The binder, a nanobody, covers a patch of helices and loops toward the C-terminal end of its target, a bacterial DUF739 domain-containing protein. All structures and binding changes described here are a model's predictions rather than experimental observations.

Target sequence: MIKTNELKGIITKNGLTQKQIAGKIGITPKTFYEKMKKGVFGSDEIQIMIDFLGIENPSEIFFTKQVTLKDTKNN

Starting nanobody: DVQLVESGGGSVQAGGSLRLSCAASGRTSGIETMAWFRQAPGKEREFVVAIIRKIGVTSYADSVKGRFTISVDNAKDTVYLQMNSLKPEDTAVYYCAAAYIVTNVESDMNYWGLGTQVTVSS

Modelled complex:
């Protein structure tokens, strides 16, 4: 699942709204909100967002943070 | 259906290298993610690496960053895992996985290979 709060933060830092990002991707705002709620986007949509928002570390946003082996020794 | 076949596993001494391959066949056009997971004896299967095949964005487990590199050859529907500086802790069965969505979560994977054994001896 993607980190929706971080993506929202990047959108806001760029002075944009989620509605504007939906328009850039070519989907409705409703569809964008649903994808944000599910935490799933297609690769074409992700590429557009990386380019438009200047995302430098897309893996931190579009992949779930996995607990490392070092950290999982406590679980 | 999609079939995943791993190869390249084997035994190596600590500090050595291995290169795994995972060839996908069948209806692969909808696959967004290819990934490697591993399972050591007596442990749960854990994430190693994922790649968004069309755009090359990757996610690595912290335990393998800087030592493992994933790459994709989309013309052959094949991913490779270059494993350098291997440690005994890397000993596991390595599984290739594929998903229709962008994900690195085990339960989201739609297809799994049978796995290939990697053994790293001290």
């Amino acid at each position: 699942m993607i980190k929706t709060n971080e993506l929202k933060g990047i959108i806001t830092k760029n002075g944009l709204t989620q509605k504007q990002i939906a328009g850039k991707i070519g989907i409705t705002p409703k569809t964008f909100y649903e994808k944000m709620k599910k935490g799933v986007f297609g690769s074409d949509e992700i590429q557009i967002m990386i380019d438009f928002l200047g995302i430098e570390n897309p893996s931190e946003i579009f992949f779930t943070k996995q607990v490392t082996l070092k950290d999982t020794k406590n679980n | 259906d999609v079939q995943l076949v791993e190869s390249g596993g084997g035994s190596v001494q600590a500090g050595g290298s291995l290169r795994l391959s995972c060839a996908a066949s069948g209806r692969t056009s909808g696959i967004e993610t290819m990934a490697w997971f591993r399972q050591a004896p007596g442990k749960e299967r854990e994430f190693v690496v994922a790649i968004i095949r069309k755009i090359g964005v990757t996610s690595y487990a912290d335990s393998v960053k800087g030592r493992f590199t994933i790459s994709v050859d989309n013309a052959k529907d094949t991913v490779y895992l270059q494993m350098n500086s291997l440690k005994p802790e890397d000993t596991a069965v390595y599984y290739c996985a594929a998903a229709y969505i962008v994900t690195n979560v085990e339960s989201d994977m739609n297809y799994w290979g049978l796995g290939t054994q990697v053994t790293v001896s001290s």

Residues are numbered sequentially along each chain, not by an antibody scheme. At the start, binder CDR1 meets target S43, CDR2 lies across target F63 and nearby helical residues, and CDR3 reaches target V40, I46 and the loop from F63 to Q66. Every substitution is in the binder, and each design is built on and compared with the incumbent, the best design so far.

Design 1 is E32I+T103G+N104I. Binder E32 hydrogen-bonds to target S43, T103 grazes target F63, and N104 rests against target F63, T64 and Q66, hydrogen-bonding to the latter two. The design is predicted to bind far worse, and the model cannot place it reliably. Isoleucine side chains cannot hydrogen-bond and glycine may loosen CDR3, but these effects are not separable.

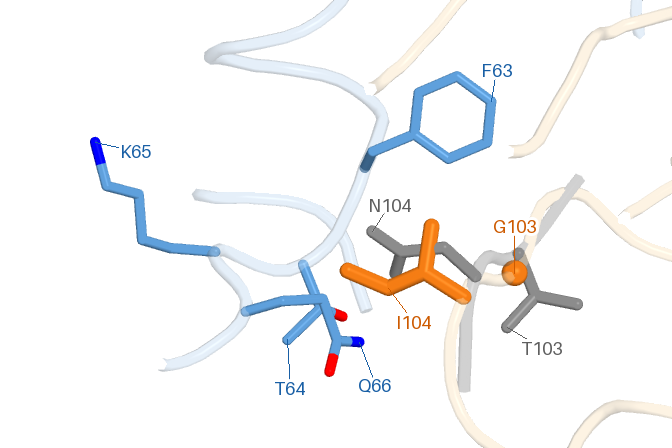
N104I and T103G laid onto the incumbent's pose near target F63 to Q66, with old side chains gray, new ones orange and target residues blue. Each close-up shows one of several predicted models, with close polar atoms joined by dashes; only those that persist from model to model count as bonds in the text.

Design 2, S59R+T103I+N104Y, changes the same CDR3 pair along with binder S59, which sits against target F63. By the model, it is less likely to bind. No dependable pose emerges, perhaps because three larger side chains crowd the area around target F63.

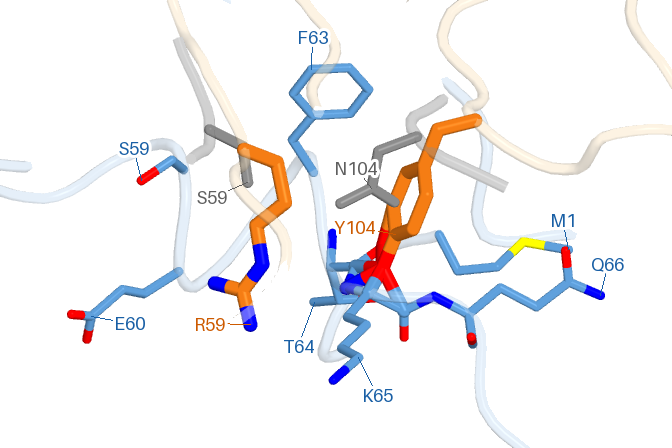
N104Y and S59R near target F63, T64, K65 and Q66.

Design 3 carries E32Y alone, replacing the glutamate that hydrogen-bonds to target S43, including its backbone. The predicted effect is strongly negative, and the binder's position becomes uncertain. A carboxylate is well suited to accepting hydrogen bonds from a serine and an exposed backbone amide, a role that a bulky phenol probably cannot fill.

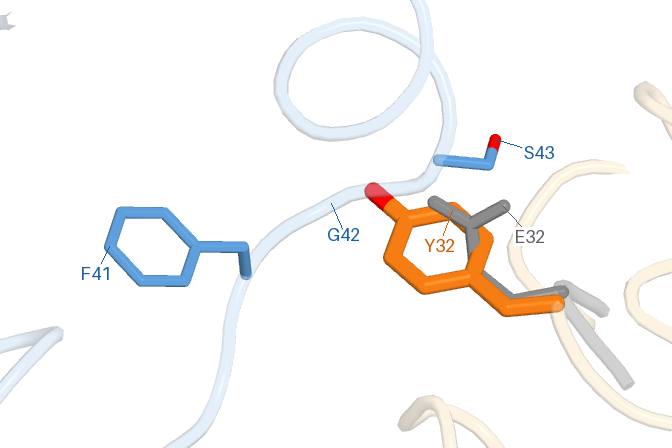
E32Y beside target F41, G42 and S43.

In design 4, V57L+T103I+V105Y, the outgoing V57 contacts target P58, S59 and F63, T103 brushes target F63, and V105 leans on target T64. This combination is predicted to bind worse. Binder L57 keeps the valine's partners and I103 only skims target M1 and F63, while Y105 leaves target T64 for faint contact with M1 and V67. That loss may contribute, although no substitution is isolated.

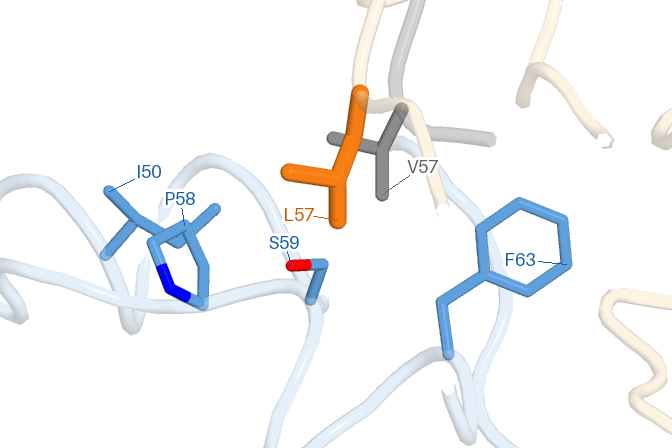
V57L among target I50, P58, S59 and F63.

Design 5 is N104T, at the asparagine that hydrogen-bonds to target T64 and Q66. The predicted effect is negative. Threonine still touches target F63 and T64 and bonds to the T64 backbone, but it loses Q66, plausibly because its side chain is shorter.

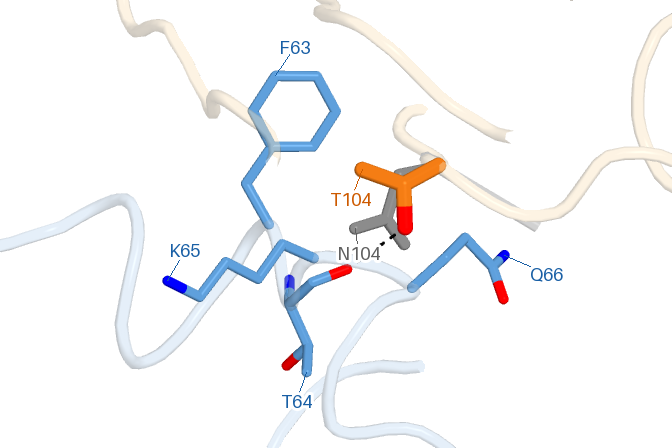
N104T alongside target F63, T64, K65 and Q66.

Design 6 combines I52M+V102I+N104T. Besides N104 on the target loop, it replaces binder I52, which touches target S43 and F63, and V102, which touches target I46 and F63. It is predicted to bind better, and all three substitutions enter the incumbent. Binder M52 reaches target I46, F62 and F63, while I102 and T104 both form backbone-to-backbone hydrogen bonds with target T64. Binder T58 gains a backbone bond to target S59, and framework F47 loses target Q66. Since N104T alone was unfavorable, the gain appears to need one or both of the other changes, perhaps through fuller hydrophobic packing that seats CDR3 against the target backbone.

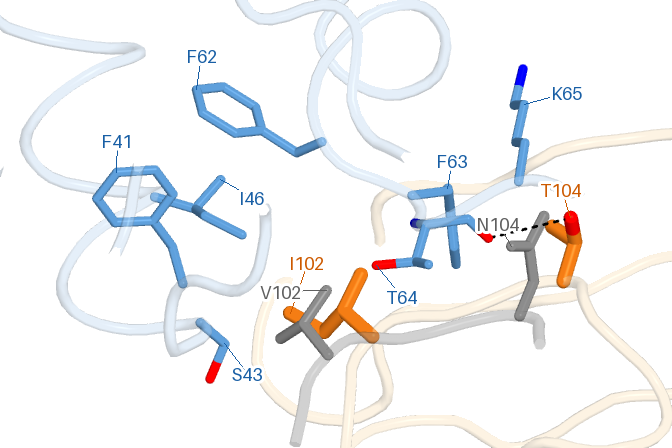
V102I and N104T with target I46, F62, F63 and T64.

Design 7 is T33D+T103S+V105D. In the incumbent, T33 only grazes target F63, T103 hydrogen-bonds to the target T64 backbone, and V105 lies against target K65 and Q66. Predicted binding is essentially unchanged, so the incumbent stays. Binder S103 keeps the bond, D33 remains marginal and D105 retains only target Q66, while T104 loses one of its links to target T64. These positions seem to have some latitude.

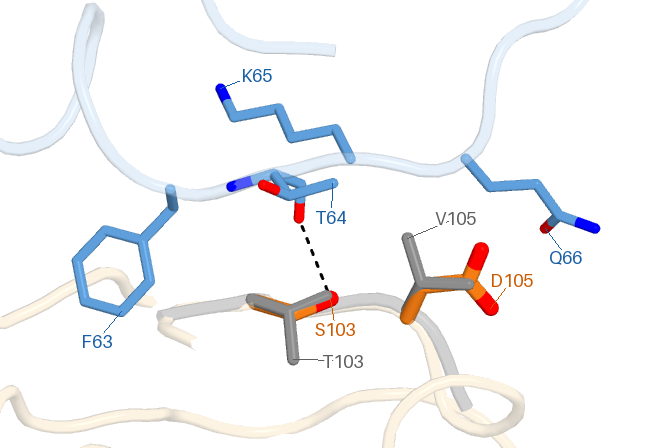
V105D and T103S along target F63, T64, K65 and Q66.

Design 8 makes the single substitution V57Y, where the valine now touches target P58 and S59. The model rates it more likely to bind, and Y57 is carried forward. The tyrosine keeps target P58 and extends to I50, suggesting that a broad ring covers hydrophobic surface beyond the reach of valine. The gain comes even though binder M52 loses target I46 and F62, and binder I55 loses target Q47.

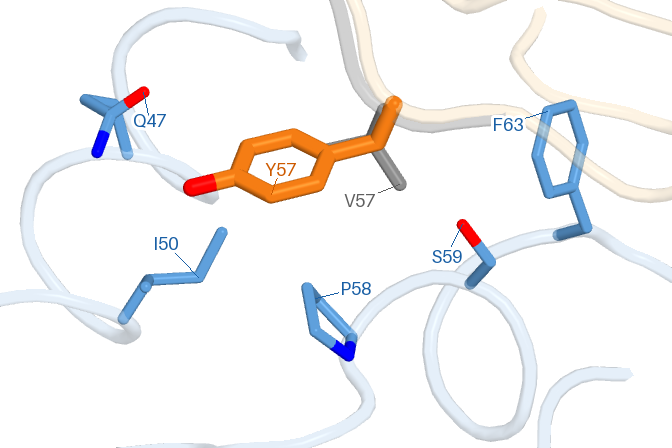
V57Y near target Q47, I50, P58, S59 and F63.

Design 9, T58N, alters the neighboring binder residue, whose backbone hydrogen-bonds to target S59. Predicted binding is much worse, with no trustworthy pose. Asparagine could make the same backbone bond, so the contacts do not explain the result.

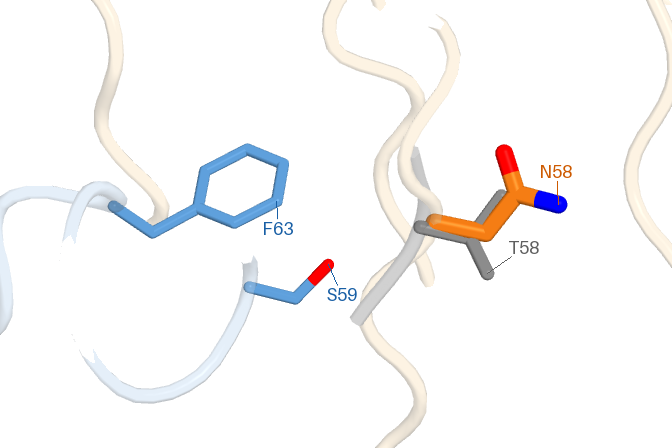
T58N superimposed on the incumbent's pose, with target S59 and F63.

Design 10 is Y57E+I102E+T104I. Binder Y57 covers target I50 and P58, I102 contacts target S43, I46 and F63, and both I102 and T104 hydrogen-bond to target T64. The predicted effect is large and negative, and the model settles on no clear arrangement. Placing carboxylates against hydrophobic surface is probably costly, as may be the loss of the threonine hydroxyl.

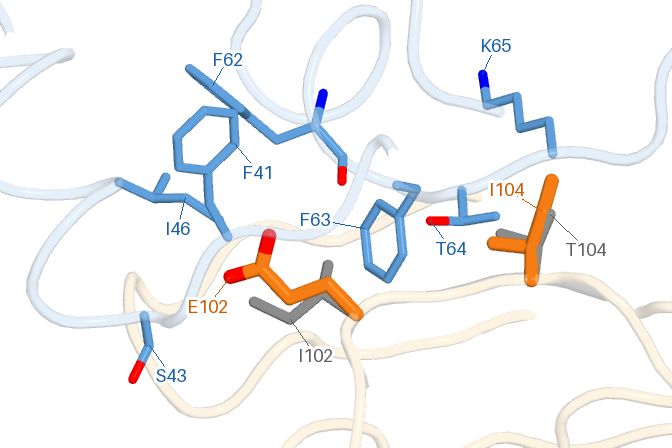
I102E and T104I laid onto the incumbent's pose near target S43, I46, F63 and T64.

Design 11, T33K+S59N+V105K, replaces binder T33 and S59, respectively in faint and firm contact with target F63, and V105, which runs along target T64 to Q66. It is far less likely to bind, by the model, and its placement is unresolved. Added positive charge near target K65 could be repulsive, or asparagine could crowd target F63.

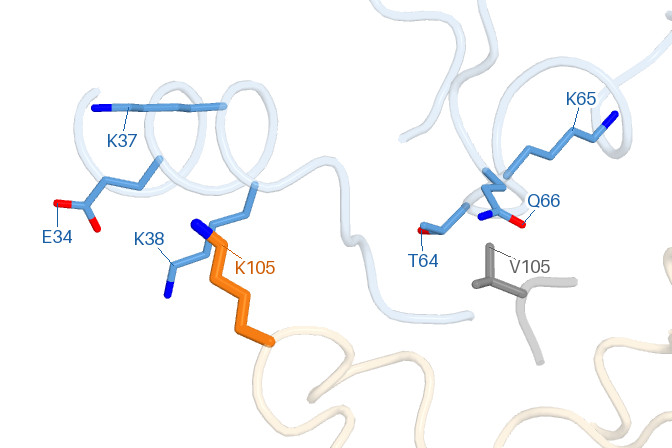
V105K on the incumbent's pose, with target K37, K38, T64, K65 and Q66.

Design 12 introduces T104F where threonine touches target F63 and hydrogen-bonds to the T64 backbone. It is predicted to bind far worse. The ring contacts target F63, T64 and K65, but binder residues 102, 103 and 104 all lose their hydrogen bonds to target T64. Binder M52 and I55 regain target F62 and Q47, respectively, without compensating. The bulky side chain apparently pries CDR3 away from the target backbone.

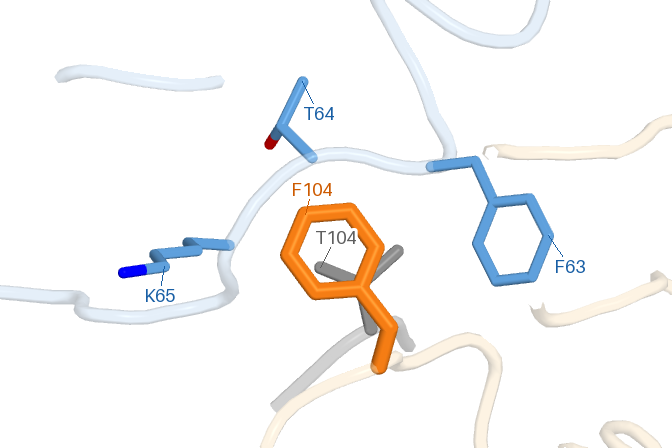
T104F against target F63, T64 and K65.

Design 13, I55A, shortens a CDR2 side chain that rests on target S43 and I46. The predicted effect is sharply negative. Alanine loses both partners and merely brushes target Q47, so the nonpolar bulk of isoleucine is probably needed to cover this part of the helix.

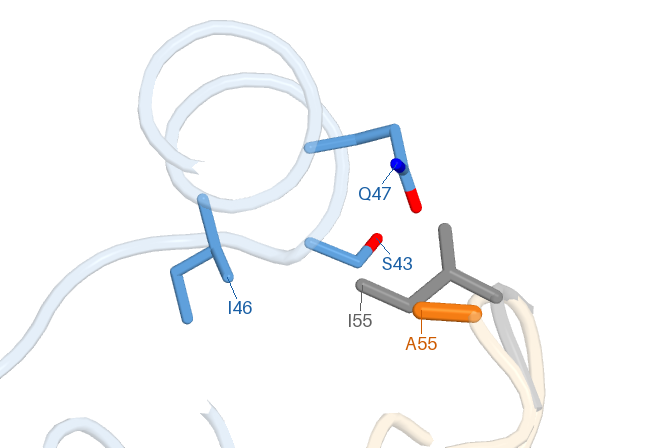
I55A facing target S43, I46 and Q47.

Design 14 is E32F, at the glutamate hydrogen-bonded to target S43. The model finds it much less likely to bind and cannot position it with confidence. Phenylalanine offers no side-chain hydrogen bonding, and the outcome echoes that of tyrosine.

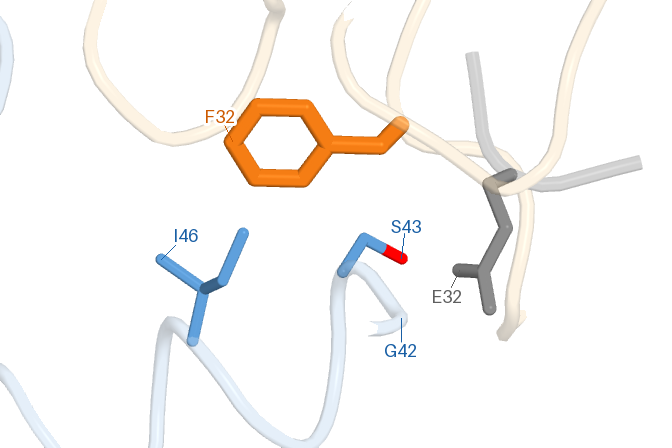
E32F beside target G42, S43 and I46.

Design 15 combines T58A+I101H+T103S. Binder T58 bonds through its backbone to target S59, I101 touches target V40, and T103 bonds to the target T64 backbone. The predicted effect is positive, and the incumbent takes on all three. Each new residue preserves its predecessor's contact, and binder M52 regains target I46. So small a change in contacts neither accounts clearly for the gain nor points to one substitution.

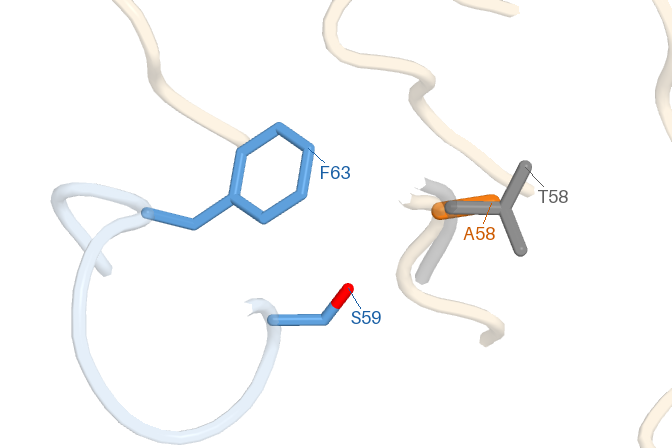
T58A near target S59 and F63.

Design 16, E32G, removes the side chain that hydrogen-bonds to target S43. It is predicted to bind much worse. Glycine makes no lasting contact, and the interface shifts: binder K54 meets target S43, I55 reaches target Q47, and I102 trades target S43 for I46. Because both aromatic rings and the absence of a side chain are unfavorable, the likely common cause is loss of the glutamate's hydrogen bonds.

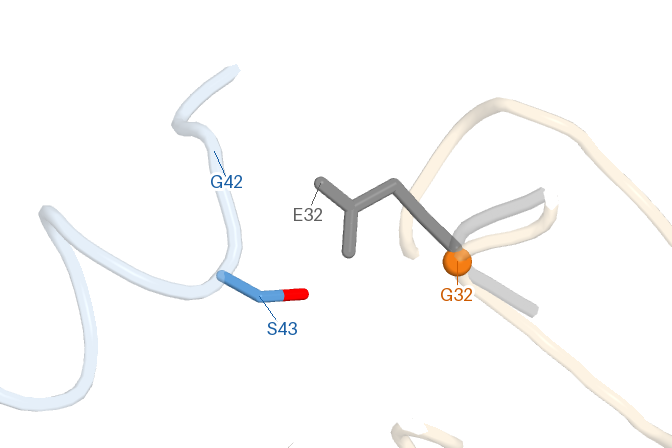
E32G next to target G42 and S43.

Design 17 is T33G+S103D+T104D. Binder T33 skims target F63, while S103 and T104 hydrogen-bond to the target T64 backbone. Predicted binding is far worse, and no reliable complex is obtained. Unlike hydroxyls, aspartate side chains cannot normally donate a hydrogen bond to a backbone carbonyl, which may matter here, although the glycine could also contribute.

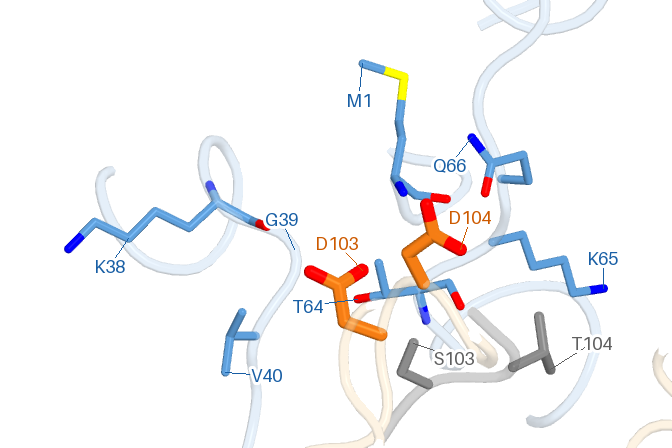
T104D and S103D laid onto the incumbent's pose near target V40, T64, K65 and Q66.

Design 18, S103T, restores the original residue where serine bonds to the target T64 backbone. The model predicts no appreciable difference, and S103 is retained. Threonine makes the same bond, so either small hydroxyl residue seems adequate. This suggests that the gain in design 15 came from T58A, I101H or both.

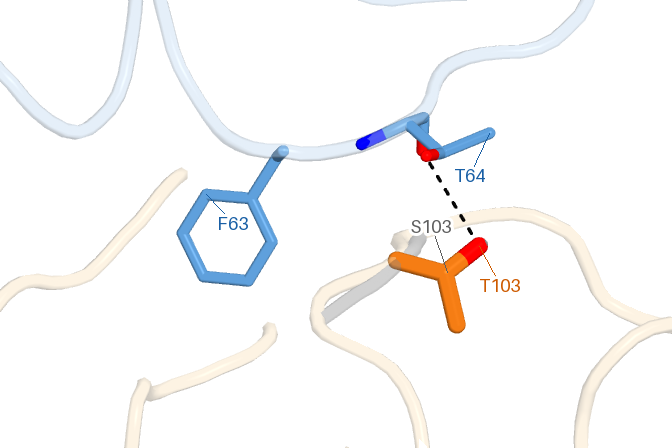
S103T beside target F63 and T64.

Design 19 is I55V+Y57L+T104H. Binder I55 touches target S43 and I46, Y57 covers target I50 and P58, and T104 contacts target F63 and bonds to T64. By the model, it is far less likely to bind, and its pose is uncertain. Reduced CDR2 coverage and a ring at position 104 would each fit earlier results, but their shares are unknown.

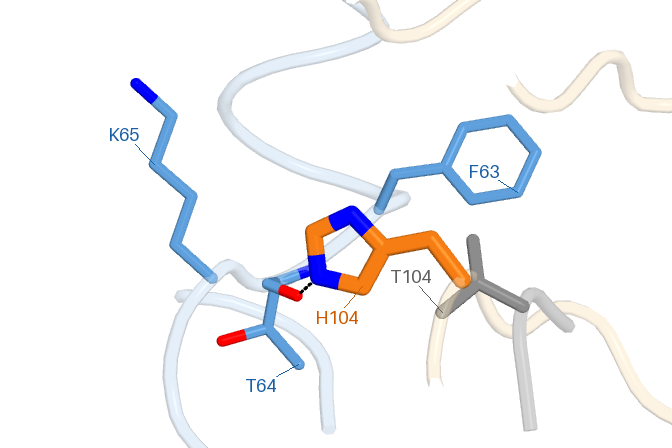
T104H alongside target F63, T64 and K65.

The best design overall is design 15, which carries I52M+V57Y+T58A+I101H+V102I+T103S+N104T. It is predicted to bind far better than the starting nanobody, and its modelled interface is confident.

Final sequence: DVQLVESGGGSVQAGGSLRLSCAASGRTSGIETMAWFRQAPGKEREFVVAIMRKIGYASYADSVKGRFTISVDNAKDTVYLQMNSLKPEDTAVYYCAAAYHISTVESDMNYWGLGTQVTVSS

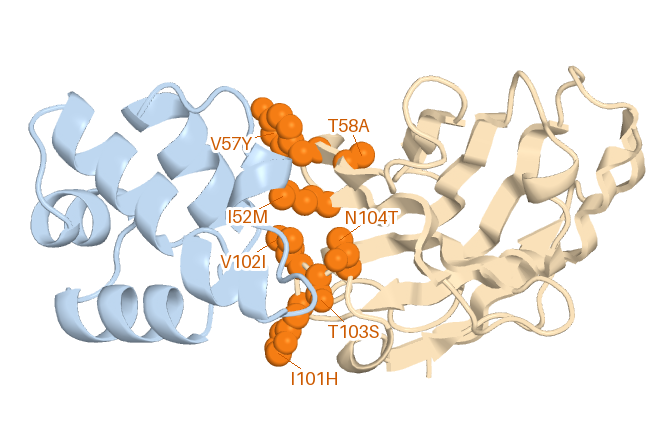
The final complex, with the target pale blue, the binder pale orange and side chains that differ from the start as orange spheres.

The predictions favor a binder that combines hydrophobic cover with specific hydrogen bonds. Target F63 is the center of the site, surrounded by binder A50, M52, S59, I102 and T104, with M52 also reaching target I46 and F62. Methionine at 52 and isoleucine at 102 are supported only as part of a combination. In CDR2, the model prefers a substantial aliphatic residue such as I55 over target S43 and I46, and a tyrosine at 57 over target I50 and P58. In CDR1, it favors glutamate at 32 for hydrogen bonding to target S43. CDR3 does best with residues 102 to 104 bonded to target T64, with serine or threonine at 103 and a small polar residue at 104. Binder H101 touches target V40, though its individual value is unresolved.

The predictions argue against aromatic residues or glycine at binder position 32, alanine at 55, asparagine at 58, where threonine and alanine are both accommodated, and a bulky ring at 104. Acidic residues at 57 and 102 to 104, lysines at 33 and 105, and larger residues at 59 also appear unfavorable, but only on the evidence of combined substitutions.